Q: The target is an antibiotic biosynthesis monooxygenase from Alphaproteobacteria: MTTSRLAVTARFDIIPGKEAAFMKEMKKQAENSLSLEPDCHYFDICVDVDNPGRIILYELYEDAAAFEEHLASRHFAEFVETITPMITAKEIERWNRV

The starting binder is an antibody Fv: VH: QVQLVQSGAEVKKPGSSVKVSCKASGGSFSTHAIHWVRQAPGQGLEWMGGILPFLNLIDYNQRFKGRVTITADESTSTAYMELSSLRSEDTAVYYCARGLGKLSLRGPLEYWGQGTLVTVSS VL: DIVMTQTPLSLSVTPGQPASISCRSSQSLVDRKGNSLLHWYLQKPGQSPQLLIYFASNRYSGVPDRFSGSGSGTDFTLKISRVEAEDVGVYYCMQNVGSTPTFGQGTKLEIK

Co-folded model of the target and the binder:
Amino acid sequence: MTTSRLAVTARFDIIPGKEAAFMKEMKKQAENSLSLEPDCHYFDICVDVDNPGRIILYELYEDAAAFEEHLASRHFAEFVETITPMITAKEIERWNRV
Amino acid sequence: QVQLVQSGAEVKKPGSSVKVSCKASGGSFSTHAIHWVRQAPGQGLEWMGGILPFLNLIDYNQRFKGRVTITADESTSTAYMELSSLRSEDTAVYYCARGLGKLSLRGPLEYWGQGTLVTVSS
Amino acid sequence: DIVMTQTPLSLSVTPGQPASISCRSSQSLVDRKGNSLLHWYLQKPGQSPQLLIYFASNRYSGVPDRFSGSGSGTDFTLKISRVEAEDVGVYYCMQNVGSTPTFGQGTKLEIK
């Protein structure tokens, strides 16, 4: 329990026609998190096999404090501002990685 | 200038539930946490939970887990707190409060609603 | 949960005199960046709480400079250099370094 890492899953539903623009910003965010956040260990972007407007992320952080730093980062704030008009839904879940 | 306006006072019977609303205006709603804090008559403050609406990221005080549901509606800039299986001990003023930090559940509570008195009596 | 202990629980002060309120935590309130996540609120009679001091020592906008906060780790102090009638109410410290934010029991300040 002293080394339990925090996994985060995120799902985005993208406004039809904005998939390419969203993916550009999403890839930039993934690169920023992995390069600028020492305690962000993993950041995968997946697209639904049947629906190009449905995105799933898998992210791994050292702990809850690391995820809080991710949320408070400037690069994440810029990402949120940019992608908000591109999506219709979003969902975030937190998991203890065993 | 941010304002938080809460729904009006309620009188409830034991065993029922109550849903209190908190409408925010004058600032970004989705990117700041809304917290719920209650105060029983003559007592101190007790944190119940908080939500970061953009992410639908919710933390609950373990003492209320199972009875409290916190939600947010970004389209109306309104947060909700529902407390179920009410008991006389749940008689309190319920406050919503907006956190200072952007995209954080860990900031100080900057703006407070006016409070909503919920009275549970049989 | 982190236990927050305030002393005194009640305080009677002659106008113009100083006041001091202590808040102790059961564990350190320092985050990974070195900030002390300890905040002070005032609840005036019949009103909602209002933020006074955040991160132990930062005065919130509009709060008179007679209010100051100090301390680190587990011991924190709110000071009022010269108490005025408008300072009457209940003072609460709050931590949010843990997963569950918690408040002290409150300190009621009265004018004597």

Where does it sit?

A: The structures and binding outcomes here all come from computation, not measurement. Numbering is sequential along each chain; binder residues are labelled VH or VL, and unlabelled ones are the target's.

The site is mostly helical. CDR-H2 and CDR-H3 cover a hydrophobic patch that includes Phe67, Leu71, Phe76, Val80 and Ile92. CDR-L1 faces the acidic Asp39, Asp63 and Glu69, while CDR-H3 meets Glu68. On the target's strands, Lys90 and Arg94 form salt bridges with VH Glu74 and VH Asp59, respectively.

Q: The first step is VH T31I+L57I+S104N. VH Thr31 has no steady contact, VH Leu57 rests against Phe67 and Arg94, and VH Ser104 hydrogen-bonds to Glu68. Does this variant hold the target more tightly?

A: Seemingly yes, by a large predicted margin, and it becomes the current lead. VH Ile31 grazes Val80, VH Ile57 keeps the same partners, and VH Asn104 lies against Ala72. Glu68 loses its backbone hydrogen bond with VH Leu105 and sits near the like-charged VH Asp59, but gains a salt bridge to VH Arg106. That bridge may help, though no single change can take the credit.

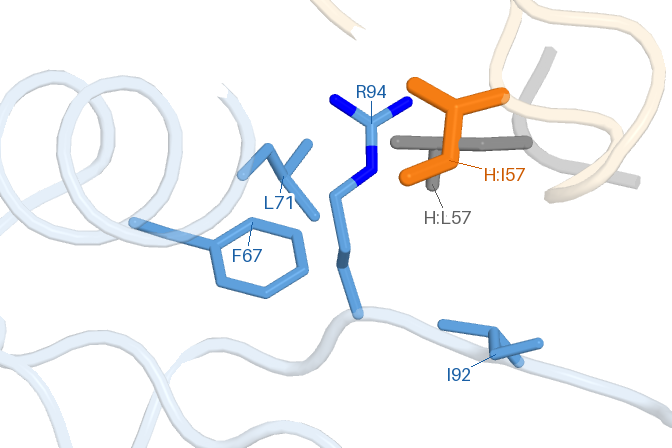
VH L57I, with the old side chain gray, the new one orange, and target Phe67, Leu71, Ile92 and Arg94 blue. Dashes in these pictures mark polar contacts in a single prediction; a bond that most other predictions lack is treated as absent in the text.

Q: VH Ile57 touches Phe67 and Arg94, VH Lys102 brushes Leu71 and Ala72, and VL Val97 has no steady partner. What does VH I57L+K102F with VL V97R do to binding?

A: It weakens predicted binding sharply. VH Leu57 keeps only Arg94, and VL Arg97 finds no partner. VH Phe102 settles on Ala77, while VH Leu103 loses Ala77 and Val80, so the new ring may be displacing its neighbour.

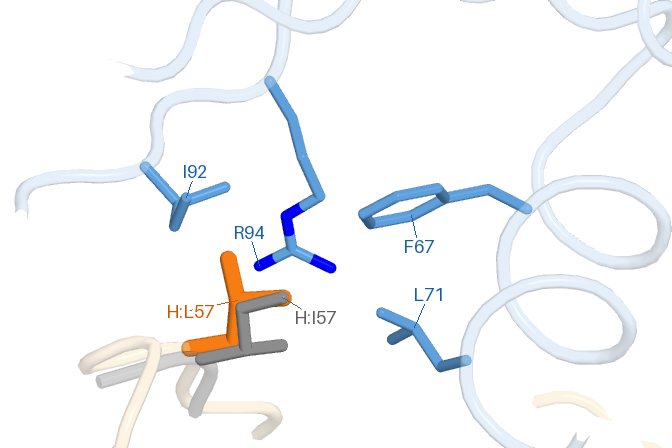
VH I57L beside target Phe67, Leu71, Ile92 and Arg94.

Q: VH Ile31 grazes Val80, VH Ile57 meets Phe67 and Arg94, and VL Arg32 touches Ala66 and forms salt bridges with Asp39, Asp63 and Glu69. With VH I31V+I57W and VL R32W, would the binder hold more firmly?

A: No, far less firmly in the model. VH Val31 still grazes Val80. VH Trp57 adds Glu68 and Leu71, but Arg94 loses its bonds to VH Ile58 and VH Asp59. VL Trp32 merely rests on Glu69. The lost charge pairs probably outweigh the added packing.

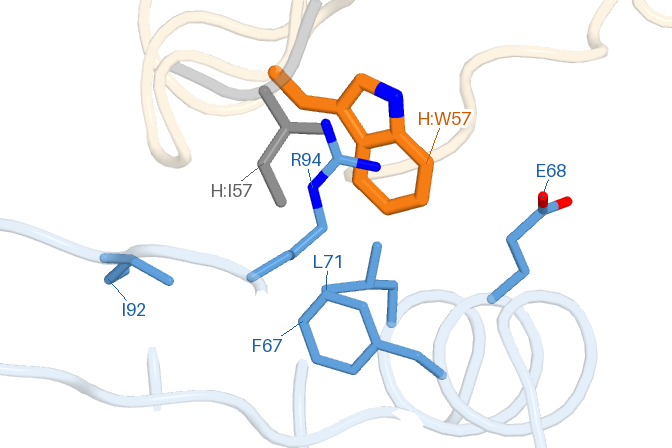
VH I57W among target Phe67, Glu68, Leu71, Ile92 and Arg94.

Q: VH Ile58 makes a backbone hydrogen bond to Arg94, VH Asn104 touches Ala72, and VL Arg32 pairs with that acidic cluster. Does VH I58L+N104D with VL R32Q improve or worsen binding?

A: It worsens predicted binding greatly, and the modelled placement is too uncertain to describe contacts. Removing a positive charge and adding a negative one plausibly suits this acidic surface poorly.

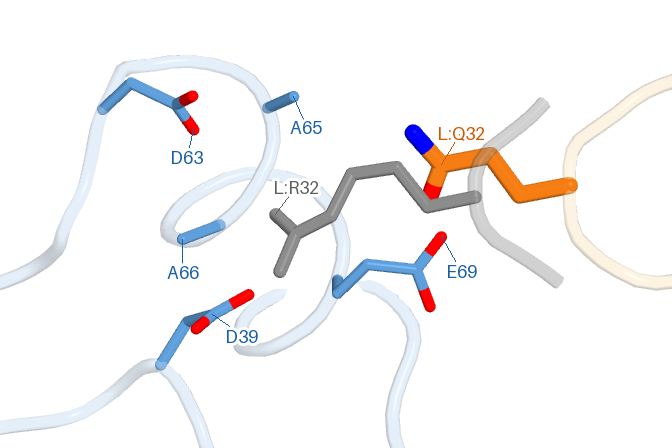
VL R32Q with target Asp39, Asp63, Ala65, Ala66 and Glu69.

Q: VL Val97, in CDR-L3, makes no lasting contact. Does the VL V97L variant grip more tightly?

A: Seemingly not; its predicted grip stays similar, and the current lead stands. The slightly longer leucine does not engage the target either.

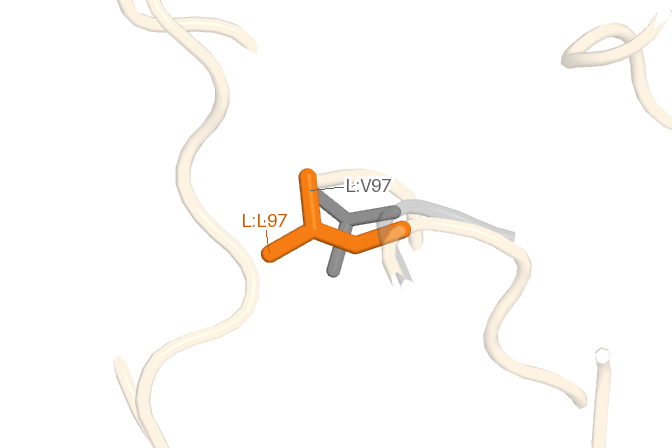
VL V97L, with no target residue close enough to draw.

Q: VH Gly99, in CDR-H3, also lacks a steady contact. What does VH G99T do?

A: It weakens computed binding. The threonine finds no partner; VH Leu55 gains Phe76, and VH Asn104 loses Ala72. Glycine may permit a loop shape that a branched residue disfavors.

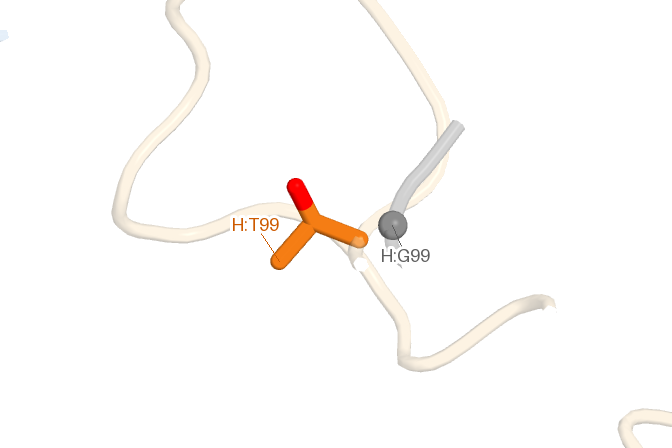
VH G99T, with no target residue in view.

Q: Neither VH Ala33 in CDR-H1 nor VL Leu29 in CDR-L1 steadily touches the target. Would VH A33Y with VL L29V give a firmer hold?

A: Yes, a firmer one is predicted, and this becomes the current lead. Neither new residue makes steady contact. VH Leu105 now leans on Glu68, VH Asp59 is no longer close to that like charge, and VH Asn104 leaves Ala72. The benefit may come from repositioned loops, and could belong to either change or both.

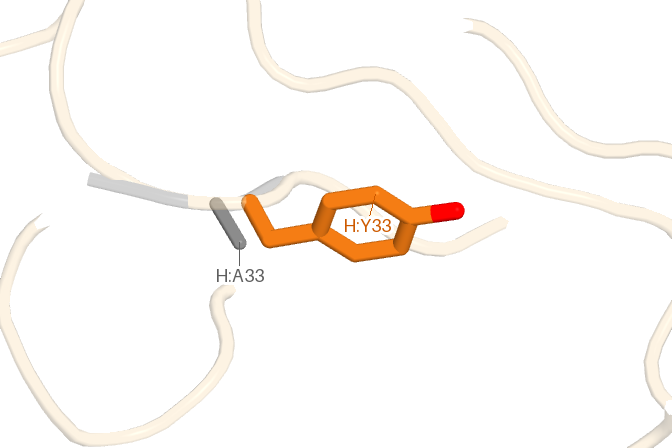
VH A33Y, with no target residue near enough to show.

Q: VL Val97 still has no partner in this new lead. Does VL V97L improve or worsen binding here?

A: Neither; it looks neutral in the prediction and is left out. The leucine again makes no steady contact.

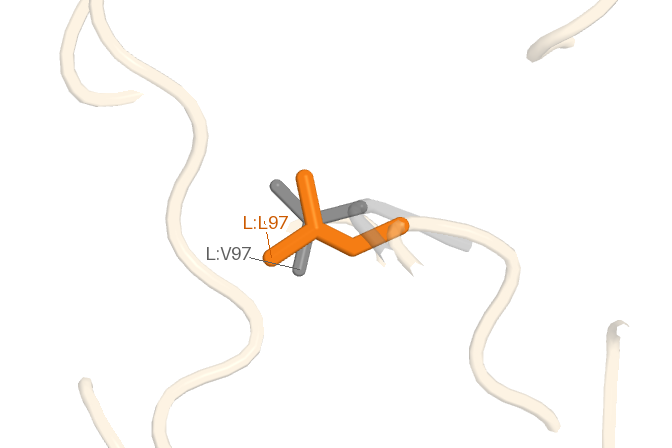
VL V97L, without nearby target residues.

Q: VH Ile57 now rests on Phe67, and VH Ile58 has its backbone bond to Arg94. Does VH I57L+I58F tighten the grip?

A: Seemingly not; the modelled grip stays similar, so the current lead remains. VH Leu57 touches Phe67 and Arg94, VH Phe58 keeps the bond, and VH Leu103 loses Leu71. A backbone bond needs no particular side chain, which may explain some of this tolerance.

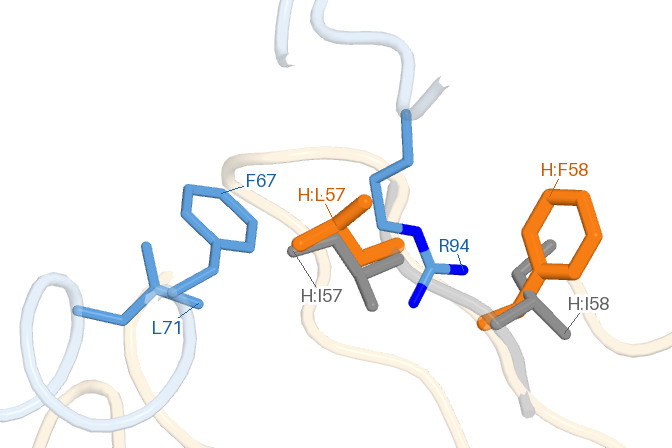
VH I57L+I58F beside target Phe67, Leu71 and Arg94.

Q: VL Pro101, in CDR-L3, has no steady contact. What does VL P101F do to binding?

A: It strengthens predicted binding and joins the current lead. The phenylalanine has no steady target contact either, while VH Leu103 and VH Leu105 lose packing against Val80 and Glu68, respectively. The contacts do not explain the gain.

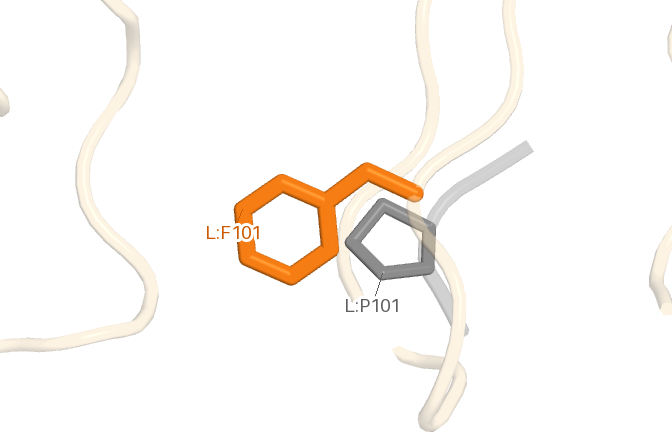
VL P101F, with no target residue close enough to draw.

Q: VH Phe54 lies against Val80 and Lys90, VH Ile58 now just brushes Arg94, and VH Leu103 covers Phe76 and Ala77. With VH F54M+I58Y+L103I, would the binder hold more firmly?

A: No, it is expected to hold far less firmly. VH Met54 keeps Val80 but trades packing on Lys90 for a backbone hydrogen bond, and VH Tyr58 makes one to Arg94. VH Ile103 swaps Ala77 for Leu71. The shapes of the ring and the leucine may matter more than the added bonds.

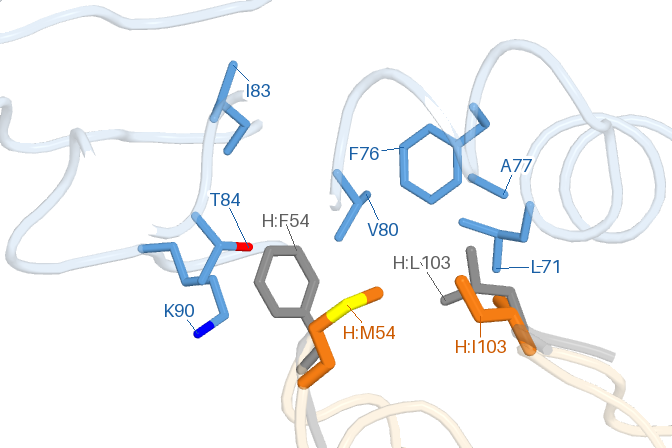
VH F54M+L103I with target Leu71, Phe76, Ala77, Val80 and Lys90.

Q: VH Leu105 only skims Glu68. Does VH L105W improve or worsen binding?

A: It worsens it in the model. Tryptophan also only skims Glu68, so the contacts offer no explanation; its bulk may fit poorly in CDR-H3.

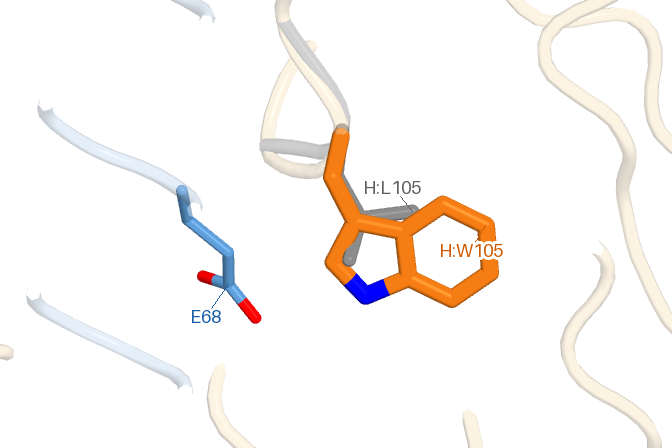
VH L105W beside target Glu68.

Q: VH Lys102 lightly touches Ala72, and VH Leu103 sits on Phe76 and Ala77. Does the VH K102Y+L103W variant hold more tightly?

A: Seemingly not; its predicted grip loosens greatly. VH Tyr102 has no steady partner. VH Trp103 reaches Leu71, Phe76 and Val80 but leaves Ala77, and VH Leu55 loses Phe76. The large ring may crowd a patch that both loops share.

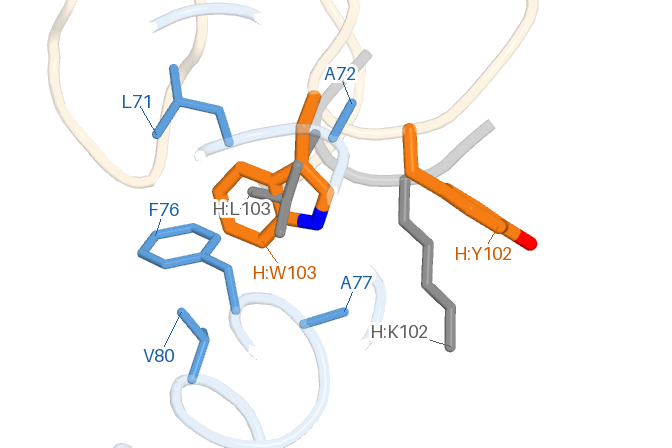
VH K102Y+L103W with target Leu71, Ala72, Phe76, Ala77 and Val80.

Q: VH Leu55 nestles against Leu71, Phe76 and Ile92, while VH Leu109 and VL Leu37 lack steady contacts. What does VH L55I+L109A with VL L37V do?

A: It weakens computed binding, despite some added packing elsewhere. VH Ile55 exchanges Phe76 for Phe67, and the two shortened residues still have no partner. Either losing Phe76 or reducing support for the loops could be responsible.

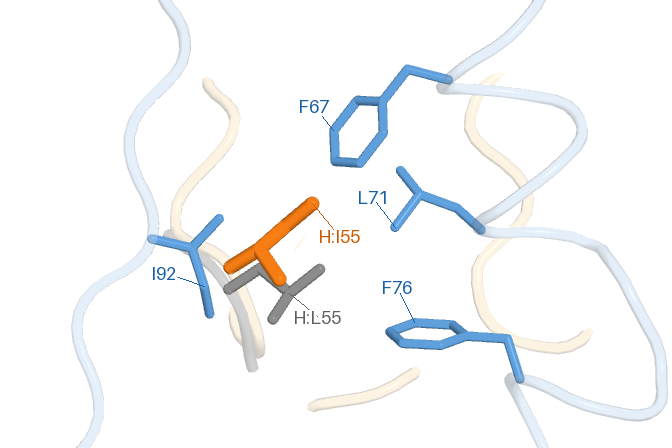
VH L55I among target Phe67, Leu71, Phe76 and Ile92.

Q: VH Ile57 touches Phe67, and VH Leu103 touches Phe76 and Ala77. Would VH I57F+L103W give a firmer hold?

A: No, a weaker one is predicted. VH Phe57 spreads over Phe67, Leu71, Ile92 and Arg94, and VH Trp103 over Leu71, Phe76 and Val80. Again the Ala77 contact goes and VH Leu55 loses Phe76. That fits crowding by tryptophan, although neither step isolates it.

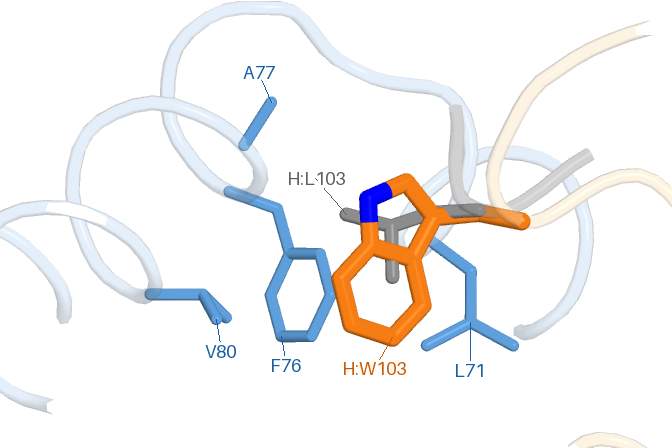
VH L103W against target Leu71, Phe76, Ala77 and Val80.

Q: VL Ser99, in CDR-L3, has no lasting contact. Does VL S99E improve or worsen binding?

A: Neither; predicted binding holds steady, and the change is not kept. VL Arg32 gains contact with Ala65, but the glutamate finds no partner and probably lies too far from the target to matter.

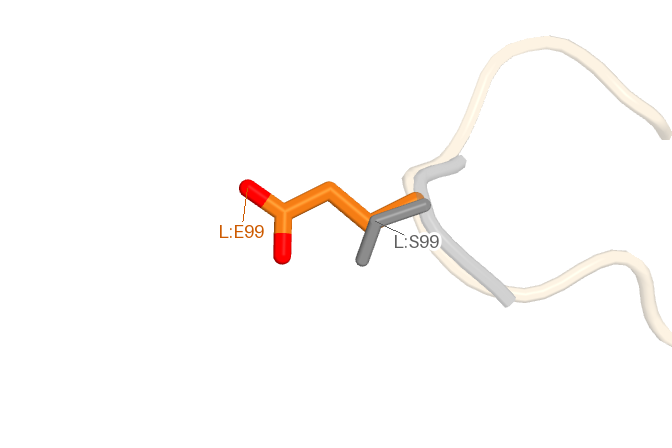
VL S99E, with no target residue in view.

Q: Which design comes out best overall?

A: The one carrying VH T31I+A33Y+L57I+S104N and VL L29V+P101F. It is predicted to bind far better than the start, with a confidently modelled interface: VH: QVQLVQSGAEVKKPGSSVKVSCKASGGSFSIHYIHWVRQAPGQGLEWMGGILPFLNIIDYNQRFKGRVTITADESTSTAYMELSSLRSEDTAVYYCARGLGKLNLRGPLEYWGQGTLVTVSS VL: DIVMTQTPLSLSVTPGQPASISCRSSQSVVDRKGNSLLHWYLQKPGQSPQLLIYFASNRYSGVPDRFSGSGSGTDFTLKISRVEAEDVGVYYCMQNVGSTFTFGQGTKLEIK

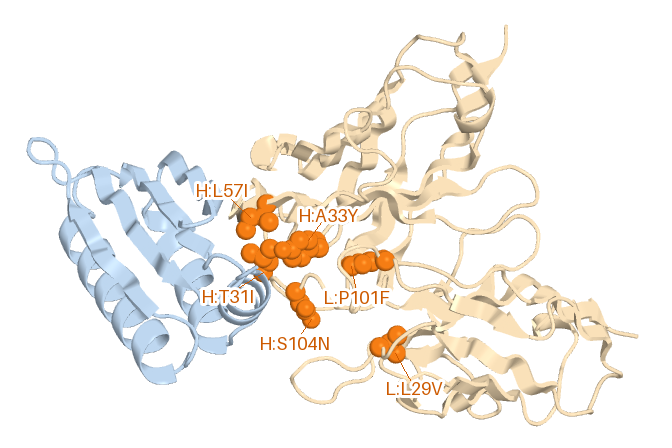
The whole final complex, with the target pale blue, the binder pale orange, and side chains that differ from the start as orange spheres.

Q: What does this target want from a binder?

A: The predictions favor closely fitting hydrophobic side chains on the central patch: aromatic VH Phe54 on Val80 and Lys90, VH Leu55 on Leu71, Phe76 and Ile92, and VH Leu103 on Phe76 and Ala77. VH Ile57 covers Phe67, where leucine can also serve.

Around the patch they favor complementary charges: VL Arg32 against Asp39, Asp63 and Glu69, VL Lys33 beside Glu69, VH Arg106 with Glu68, and framework VH Glu74 with Lys90. Positions without direct contact count too, with VL Phe101, VH Gly99 and the pair of VH Tyr33 and VL Val29 all preferred.

They disfavor tryptophan at VH 105 and, judging only from combined changes, large rings at VH 57, 102 or 103 and loss of the positive charge at VL 32. Extra contacts are not expected to help when they cost salt bridges or displace a well-seated neighbour.